Client: How does a small binder cover a site that mixes an exposed strand edge, greasy side chains and scattered charges? The target is a DUF3846 domain-containing protein from Staphylococcaceae.

Target sequence: MSKFLIYDNEKLSLRSVTMKADKEFLKYAYKKLNCDLVEFTSLTPTIDIVADEEGLLKSPIDMNYIYDNETERIIYLTGKLLIVGFENGDVTGLTDEQIEYIKSNVKIDTLPISIFKSLI

Starting minibinder: VLSLLERLRQALRLDASARNGGRARAHYDGRATAKELEKLRAASRIAREAERTGDYESAKERIREILSS

The predicted pose of the binder on its target:
Amino acid sequence: MSKFLIYDNEKLSLRSVTMKADKEFLKYAYKKLNCDLVEFTSLTPTIDIVADEEGLLKSPIDMNYIYDNETERIIYLTGKLLIVGFENGDVTGLTDEQIEYIKSNVKIDTLPISIFKSLI
Amino acid sequence: VLSLLERLRQALRLDASARNGGRARAHYDGRATAKELEKLRAASRIAREAERTGDYESAKERIREILSS
Repeated sequence: MSKFLIYDNEKLSLRSVTMKADKEFLKYAYKKLNCDLVEFTSLTPTIDIVADEEGLLKSPIDMNYIYDNETERIIYLTGKLLIVGFENGDVTGLTDEQIEYIKSNVKIDTLPISIFKSLI
Repeated sequence: VLSLLERLRQALRLDASARNGGRARAHYDGRATAKELEKLRAASRIAREAERTGDYESAKERIREILSS
């Protein structure tokens, strides 16, 4: 069993999800994110964010931002997000320590794009 | 030095670049202070309220003011 976090940009919520040990991560991610190609973005050396690689091409109505207050880094990604552990080139489940890091240091929110397009 | 509005514009323009023959990219990666984050969150709240009420012009003015400072 591998524990991940999923951010739902429609509900503005972050919740726990699990993957059974006999499942392939890419198939799991495609189903959870409703896409057929994913991109990994490093949040920390051991935590990655997984998102639809083609999300910007699908006319999104909103944009997520992920802020890490420890590093002052901000990442913009569209659609639902999976947050996973990453070690030795492989996806891992999040440890309790990694989940606490995220809850303590990482803020995820979503801005609607339509208003901002007229400003830019 | 780019304002927060200009940095957001760059993040949102990645879809236009990808459509012009560039590789599709899911993300834009940058820096922000805690103060800049709070401006972005305030702008997000104003934008969501405007979507509920339909009062877009007042919201655009408020958002531009917040993000251009």

Consultant: It needs backbone pairing, nonpolar packing and complementary charges together. Binder Y28 and G30 pair with the backbone of target Y76 and I74, while the binder's helices cover target Y65 and F116. All structures and binding outcomes here are computed predictions, not experimental measurements.

Client: What comes of D29->A and G30->V in the binder's strand?

Consultant: This candidate is a far poorer predicted binder, so the start remains the current lead. Alanine gives up the salt bridge to target R73. Valine keeps the backbone bond to target I74, but nearby binder A32 loses its contacts with target Y67.

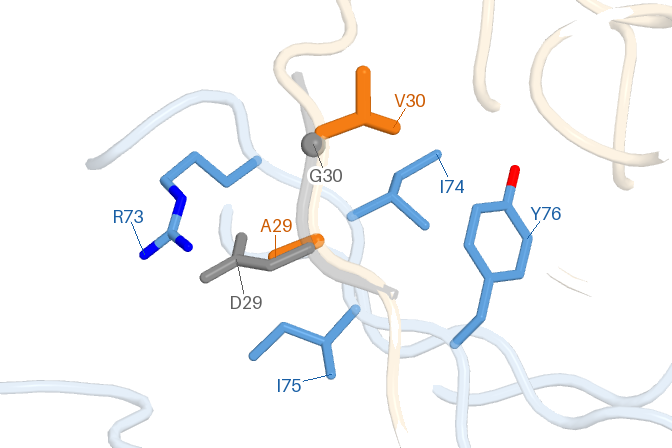
D29->A and G30->V beside target R73, I74, I75 and Y76, with old side chains gray, new ones orange and target residues blue. In every panel, a dashed line is a polar contact in that particular model; the description keeps to bonds found in a majority of the models.

Client: What about A34->F and E38->F in helix 3?

Consultant: They underperform badly in silico. A34 hydrogen-bonds through its backbone to target Y67, while E38 has no steady partner. With the phenylalanines, no reliable binding arrangement emerges, so crowding is only a guess.

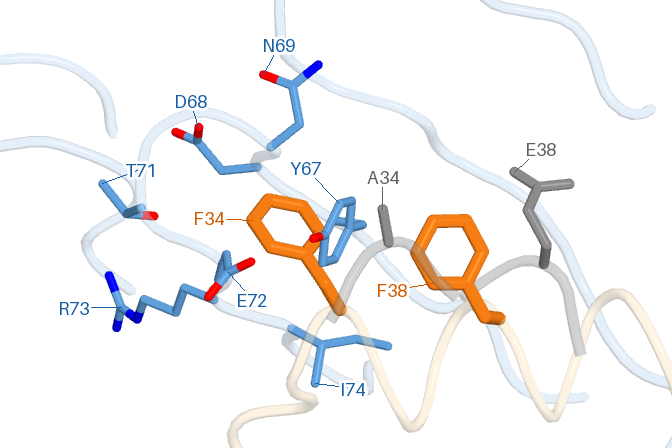
A34->F and E38->F overlaid on the earlier pose, near target Y67, E72 and I74.

Client: And R25->P in a loop, with A47->G in helix 3?

Consultant: The modelled interface improves, and this becomes the current lead. Proline gives up a salt bridge to target E39, and glycine loses alanine's packing against target P112 and F116. Elsewhere, binder L12 gains target F116 and K117, and binder H27 gains target I75. A stiffer loop or a closer fit might explain it, but neither edit is isolated.

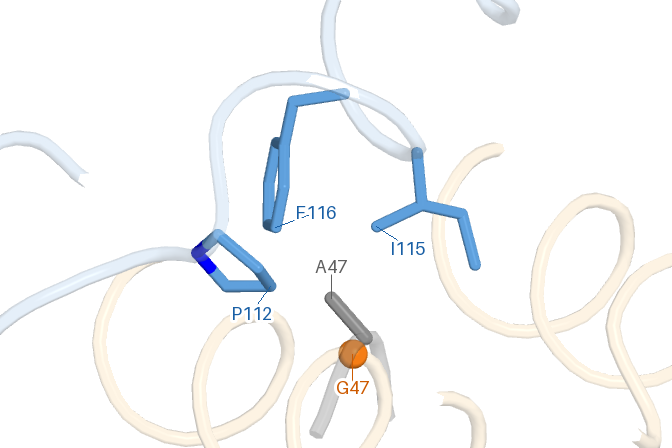
A47->G beside target P112, I115 and F116.

Client: How does L12->F in helix 1 fare with G30->V?

Consultant: It underperforms the current lead by a wide margin in silico. Leucine touches target M63, I113, F116 and K117, whereas phenylalanine reaches only target I120. Valine keeps the strand pairing and adds contact with target Y76, which binder A11 loses.

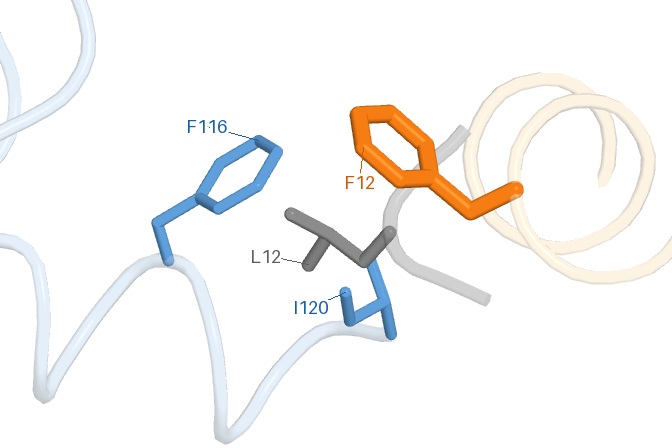
L12->F near target F116 and I120, with the old binder overlaid on the new pose.

Client: Suppose L12->F comes with Y28->F in the strand?

Consultant: That is a poorer predicted binder. F28 keeps its backbone bond and packing with target Y76 and adds target L56. F12 trades target M63 and I113 for I120. Both F12 candidates lose those same contacts, suggesting that leucine fits this patch better.

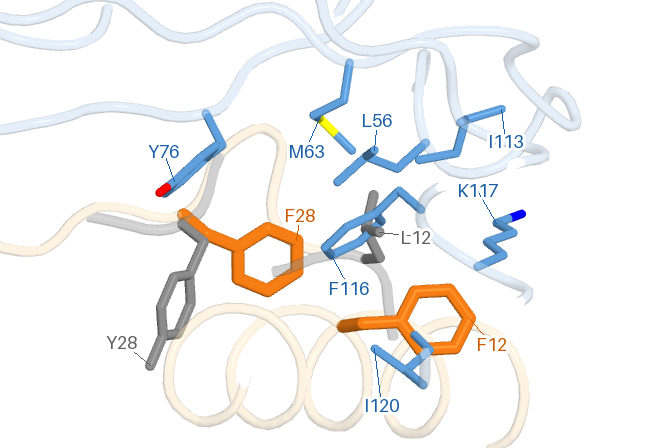
L12->F and Y28->F among target L56, M63, Y76, I113, F116, K117 and I120.

Client: What do R7->Q in helix 1 and E51->L in helix 3 do?

Consultant: They outperform the current lead in silico, and both are carried forward. Q7 rests against target Y76, where arginine has no lasting contact. L51 keeps glutamate's contact with target P112 and adds target I115. Leucine plausibly suits that nonpolar surface better than a carboxylate, though either edit could supply the gain.

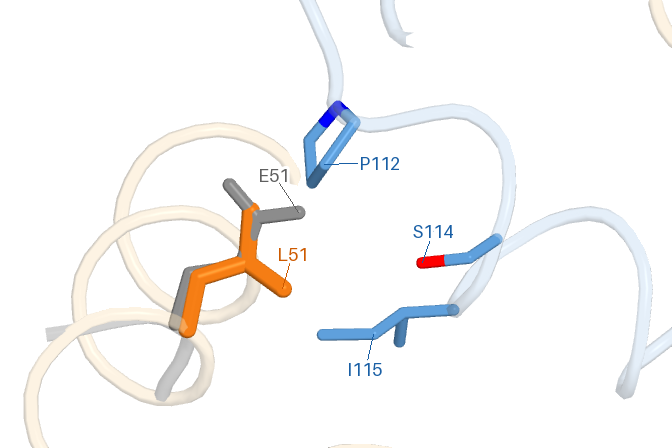
E51->L beside target P112, S114 and I115.

Client: And D15->E in a loop, with A43->M in helix 3?

Consultant: The modelled interface deteriorates sharply. Unlike the unengaged aspartate, E15 touches target L56 and forms a salt bridge with target K117. M43 meets target F116, as alanine does. However, binder L40 loses its hydrogen bond to target Y65, and binder L51 leaves target I115, so added bulk may shift the helix.

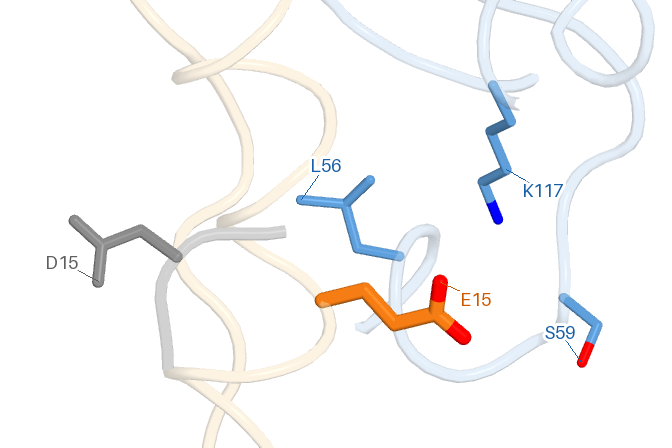
D15->E near target L56, S59 and K117, with the old binder overlaid on the new pose.

Client: What happens with E38->Y and L40->I, both in helix 3?

Consultant: Predicted binding is far poorer, with no dependable placement on the target. E38 only grazes target K107, but L40 lies against target Y65 and bonds to it through its backbone. Isoleucine branches closer to the backbone, which could disturb that fit.

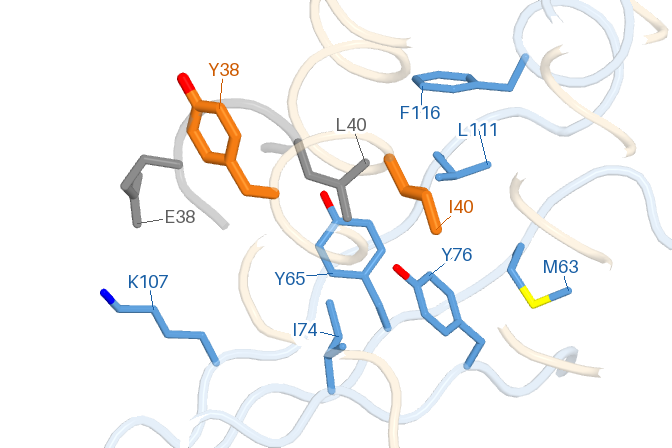
E38->Y and L40->I overlaid on the earlier pose, near target Y65, Y76 and K107.

Client: How about L37->M and L40->A in the same helix?

Consultant: This candidate underperforms heavily in silico, and its position is uncertain. Both leucines cover target Y65, and L37 also meets target Y67 and K107. Flexible methionine and small alanine may leave those aromatic rings poorly covered.

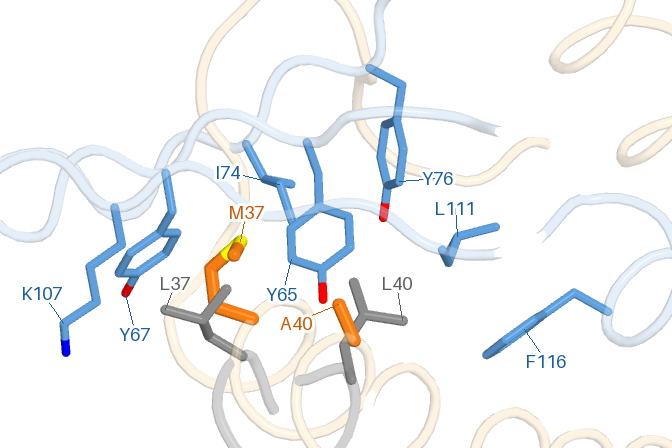
L37->M and L40->A overlaid on the earlier pose, near target Y65, Y67 and K107.

Client: And R41->Y with A50->N, also in helix 3?

Consultant: The result is a much poorer predicted binder, without a settled orientation. R41 leans on target Y65 and forms a salt bridge with target D109, which neutral tyrosine cannot replace. A50 just brushes target I115, and asparagine generally favors helices less. Either could matter.

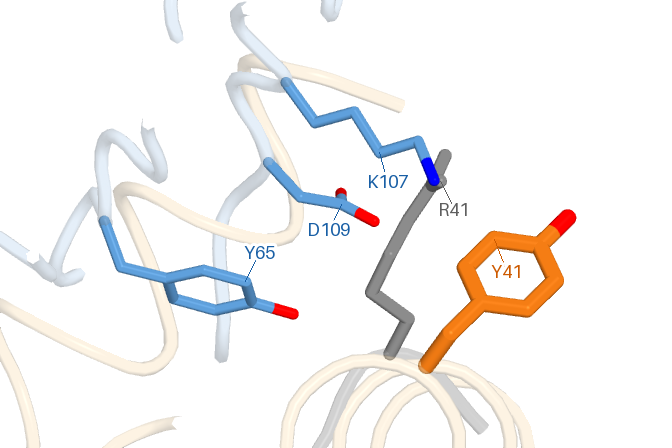
R41->Y overlaid on the earlier pose, near target Y65, K107 and D109.

Client: What follows from L4->P in helix 1 with E38->A?

Consultant: The modelled interface deteriorates severely, leaving no trustworthy arrangement. L4 and E38 scarcely reach target Y76 and K107 respectively, so contacts explain little. Proline lacks a backbone amide hydrogen and may disrupt the helix.

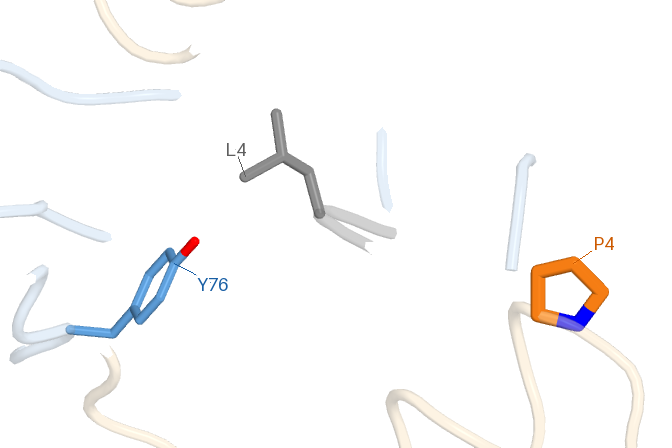
L4->P overlaid on the earlier pose, near target Y76.

Client: What about Y28->H, with K60->F in helix 4?

Consultant: They underperform greatly in silico, and the binder cannot be placed reliably. Y28 lies against target Y76, and K60 against target S118 and L119. A smaller, more polar ring at 28 or a rigid one at 60 might spoil that packing.

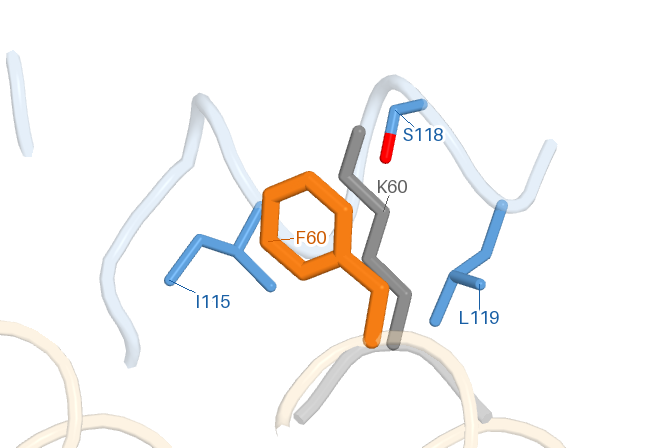
K60->F overlaid on the earlier pose, near target I115, S118 and L119.

Client: And G47->E, with R64->V in helix 4?

Consultant: This is a far poorer predicted binder, with no clear docking geometry. G47 sits just within reach of target P112 and I115, probably an awkward place for a charged side chain. Valine may also be too short to replace arginine against target L119.

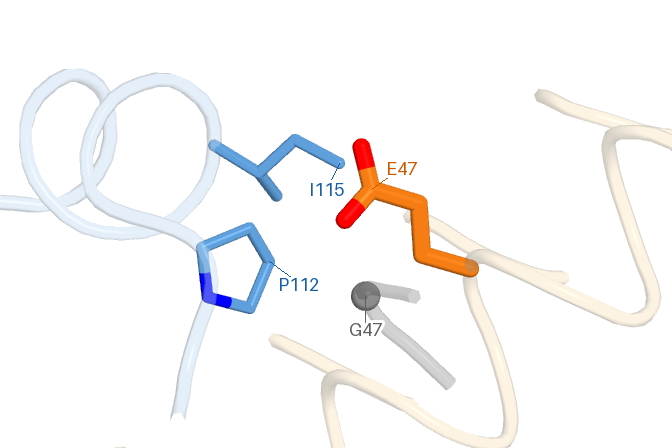
G47->E overlaid on the earlier pose, near target P112 and I115.

Client: How do L37->Y and R64->Q compare with the current lead?

Consultant: The modelled interface deteriorates greatly. Both positions keep their partners: target Y65, Y67 and K107 for Y37, and target L119 for Q64. Elsewhere some contacts form, but binder L8 leaves target Y76, binder R41 leaves target Y65, and binder A26 loses its bond to target E39. The cost may lie in that wider rearrangement.

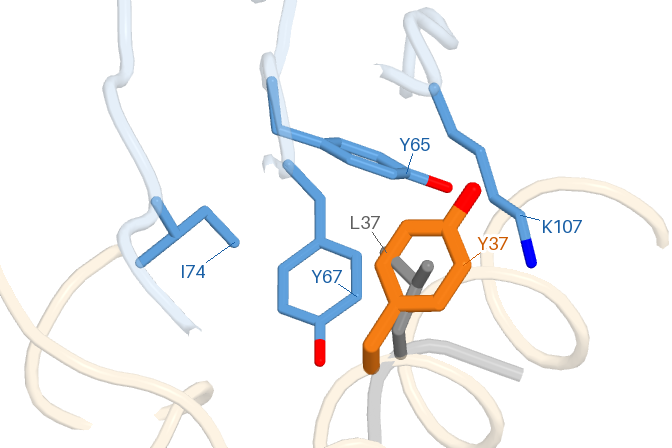
L37->Y beside target Y65, Y67, I74 and K107.

Client: What of E38->N, with Y56->W in helix 4?

Consultant: They underperform badly in silico, yielding no credible complex. E38 and Y56 only skim target K107 and I115 respectively, so contacts offer no explanation. Every replacement of E38 so far accompanies a large loss, hinting that it supports the binder's helix, but it never changes alone.

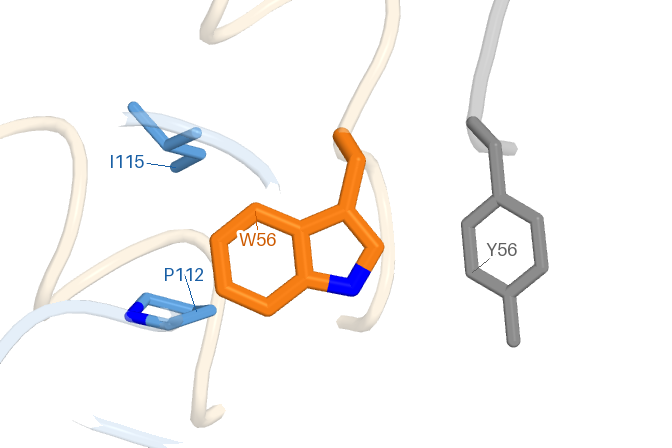
Y56->W beside target P112 and I115.

Client: And D29->A with G47->A?

Consultant: That candidate is a poorer predicted binder. A47 regains packing against target P112, while binder A43 loses target F116. A29 again forfeits the salt bridge to target R73, which suggests that this charge pair is useful.

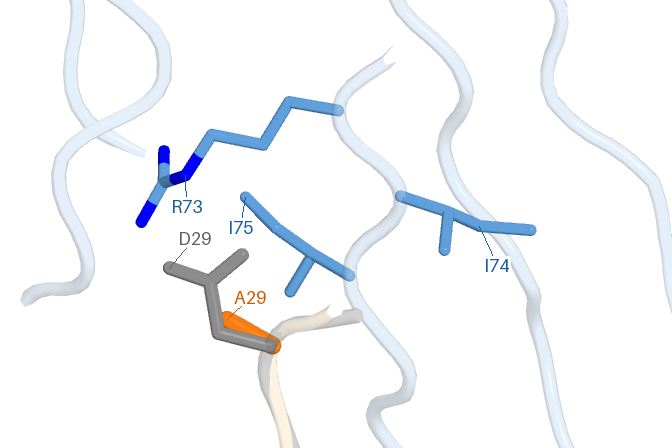
D29->A beside target R73, I74 and I75.

Client: What do Y28->A and A34->K give?

Consultant: Predicted binding is much poorer, and the binding mode is unresolved. Alanine removes the ring that rests on target Y76. Lysine, like phenylalanine earlier, adds bulk where the backbone of A34 bonds to target Y67, perhaps obstructing a close approach.

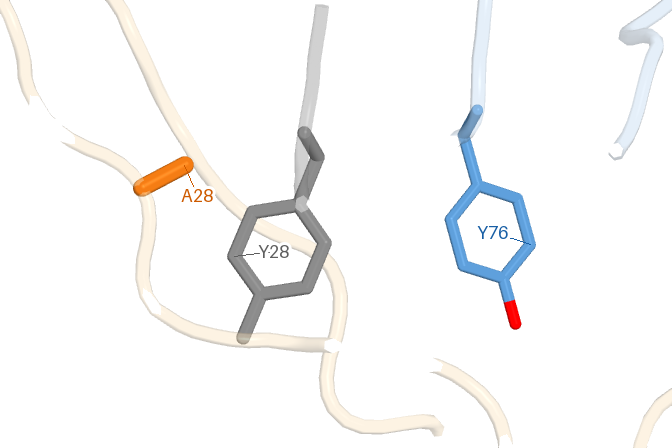
Y28->A overlaid on the earlier pose, near target Y76.

Client: Which design comes out best overall?

Consultant: The one carrying R7->Q, R25->P, A47->G and E51->L. It far outperforms the start in silico, and its interface is predicted with confidence.

Final sequence: VLSLLEQLRQALRLDASARNGGRAPAHYDGRATAKELEKLRAASRIGREALRTGDYESAKERIREILSS

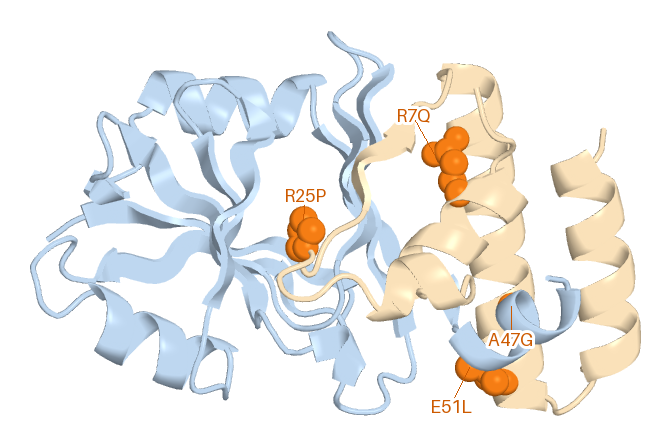
The final complex, with the target pale blue, the binder pale orange and side chains that differ from the start as orange spheres.

Client: So what does this target want from a binder?

Consultant: The predictions favor a strand paired with target I74 and Y76, carrying tyrosine at binder position 28, glycine at 30, and aspartate at 29 facing target R73. They favor leucines at binder 37 and 40 over target Y65, at binder 12 against target M63 and I113, and at binder 51 against target P112 and I115. Binder L8, I63 and L67 cover target F116, binder Q7 meets target Y76, and binder R41 and R48 pair with target D109.

They also favor keeping binder 34, 43 and 47 small and retaining P25 and E38, while avoiding aromatic replacements at 12 and 37, valine at 30 and proline in helix 1. Because the edits all come in pairs, each single-position preference remains an inference.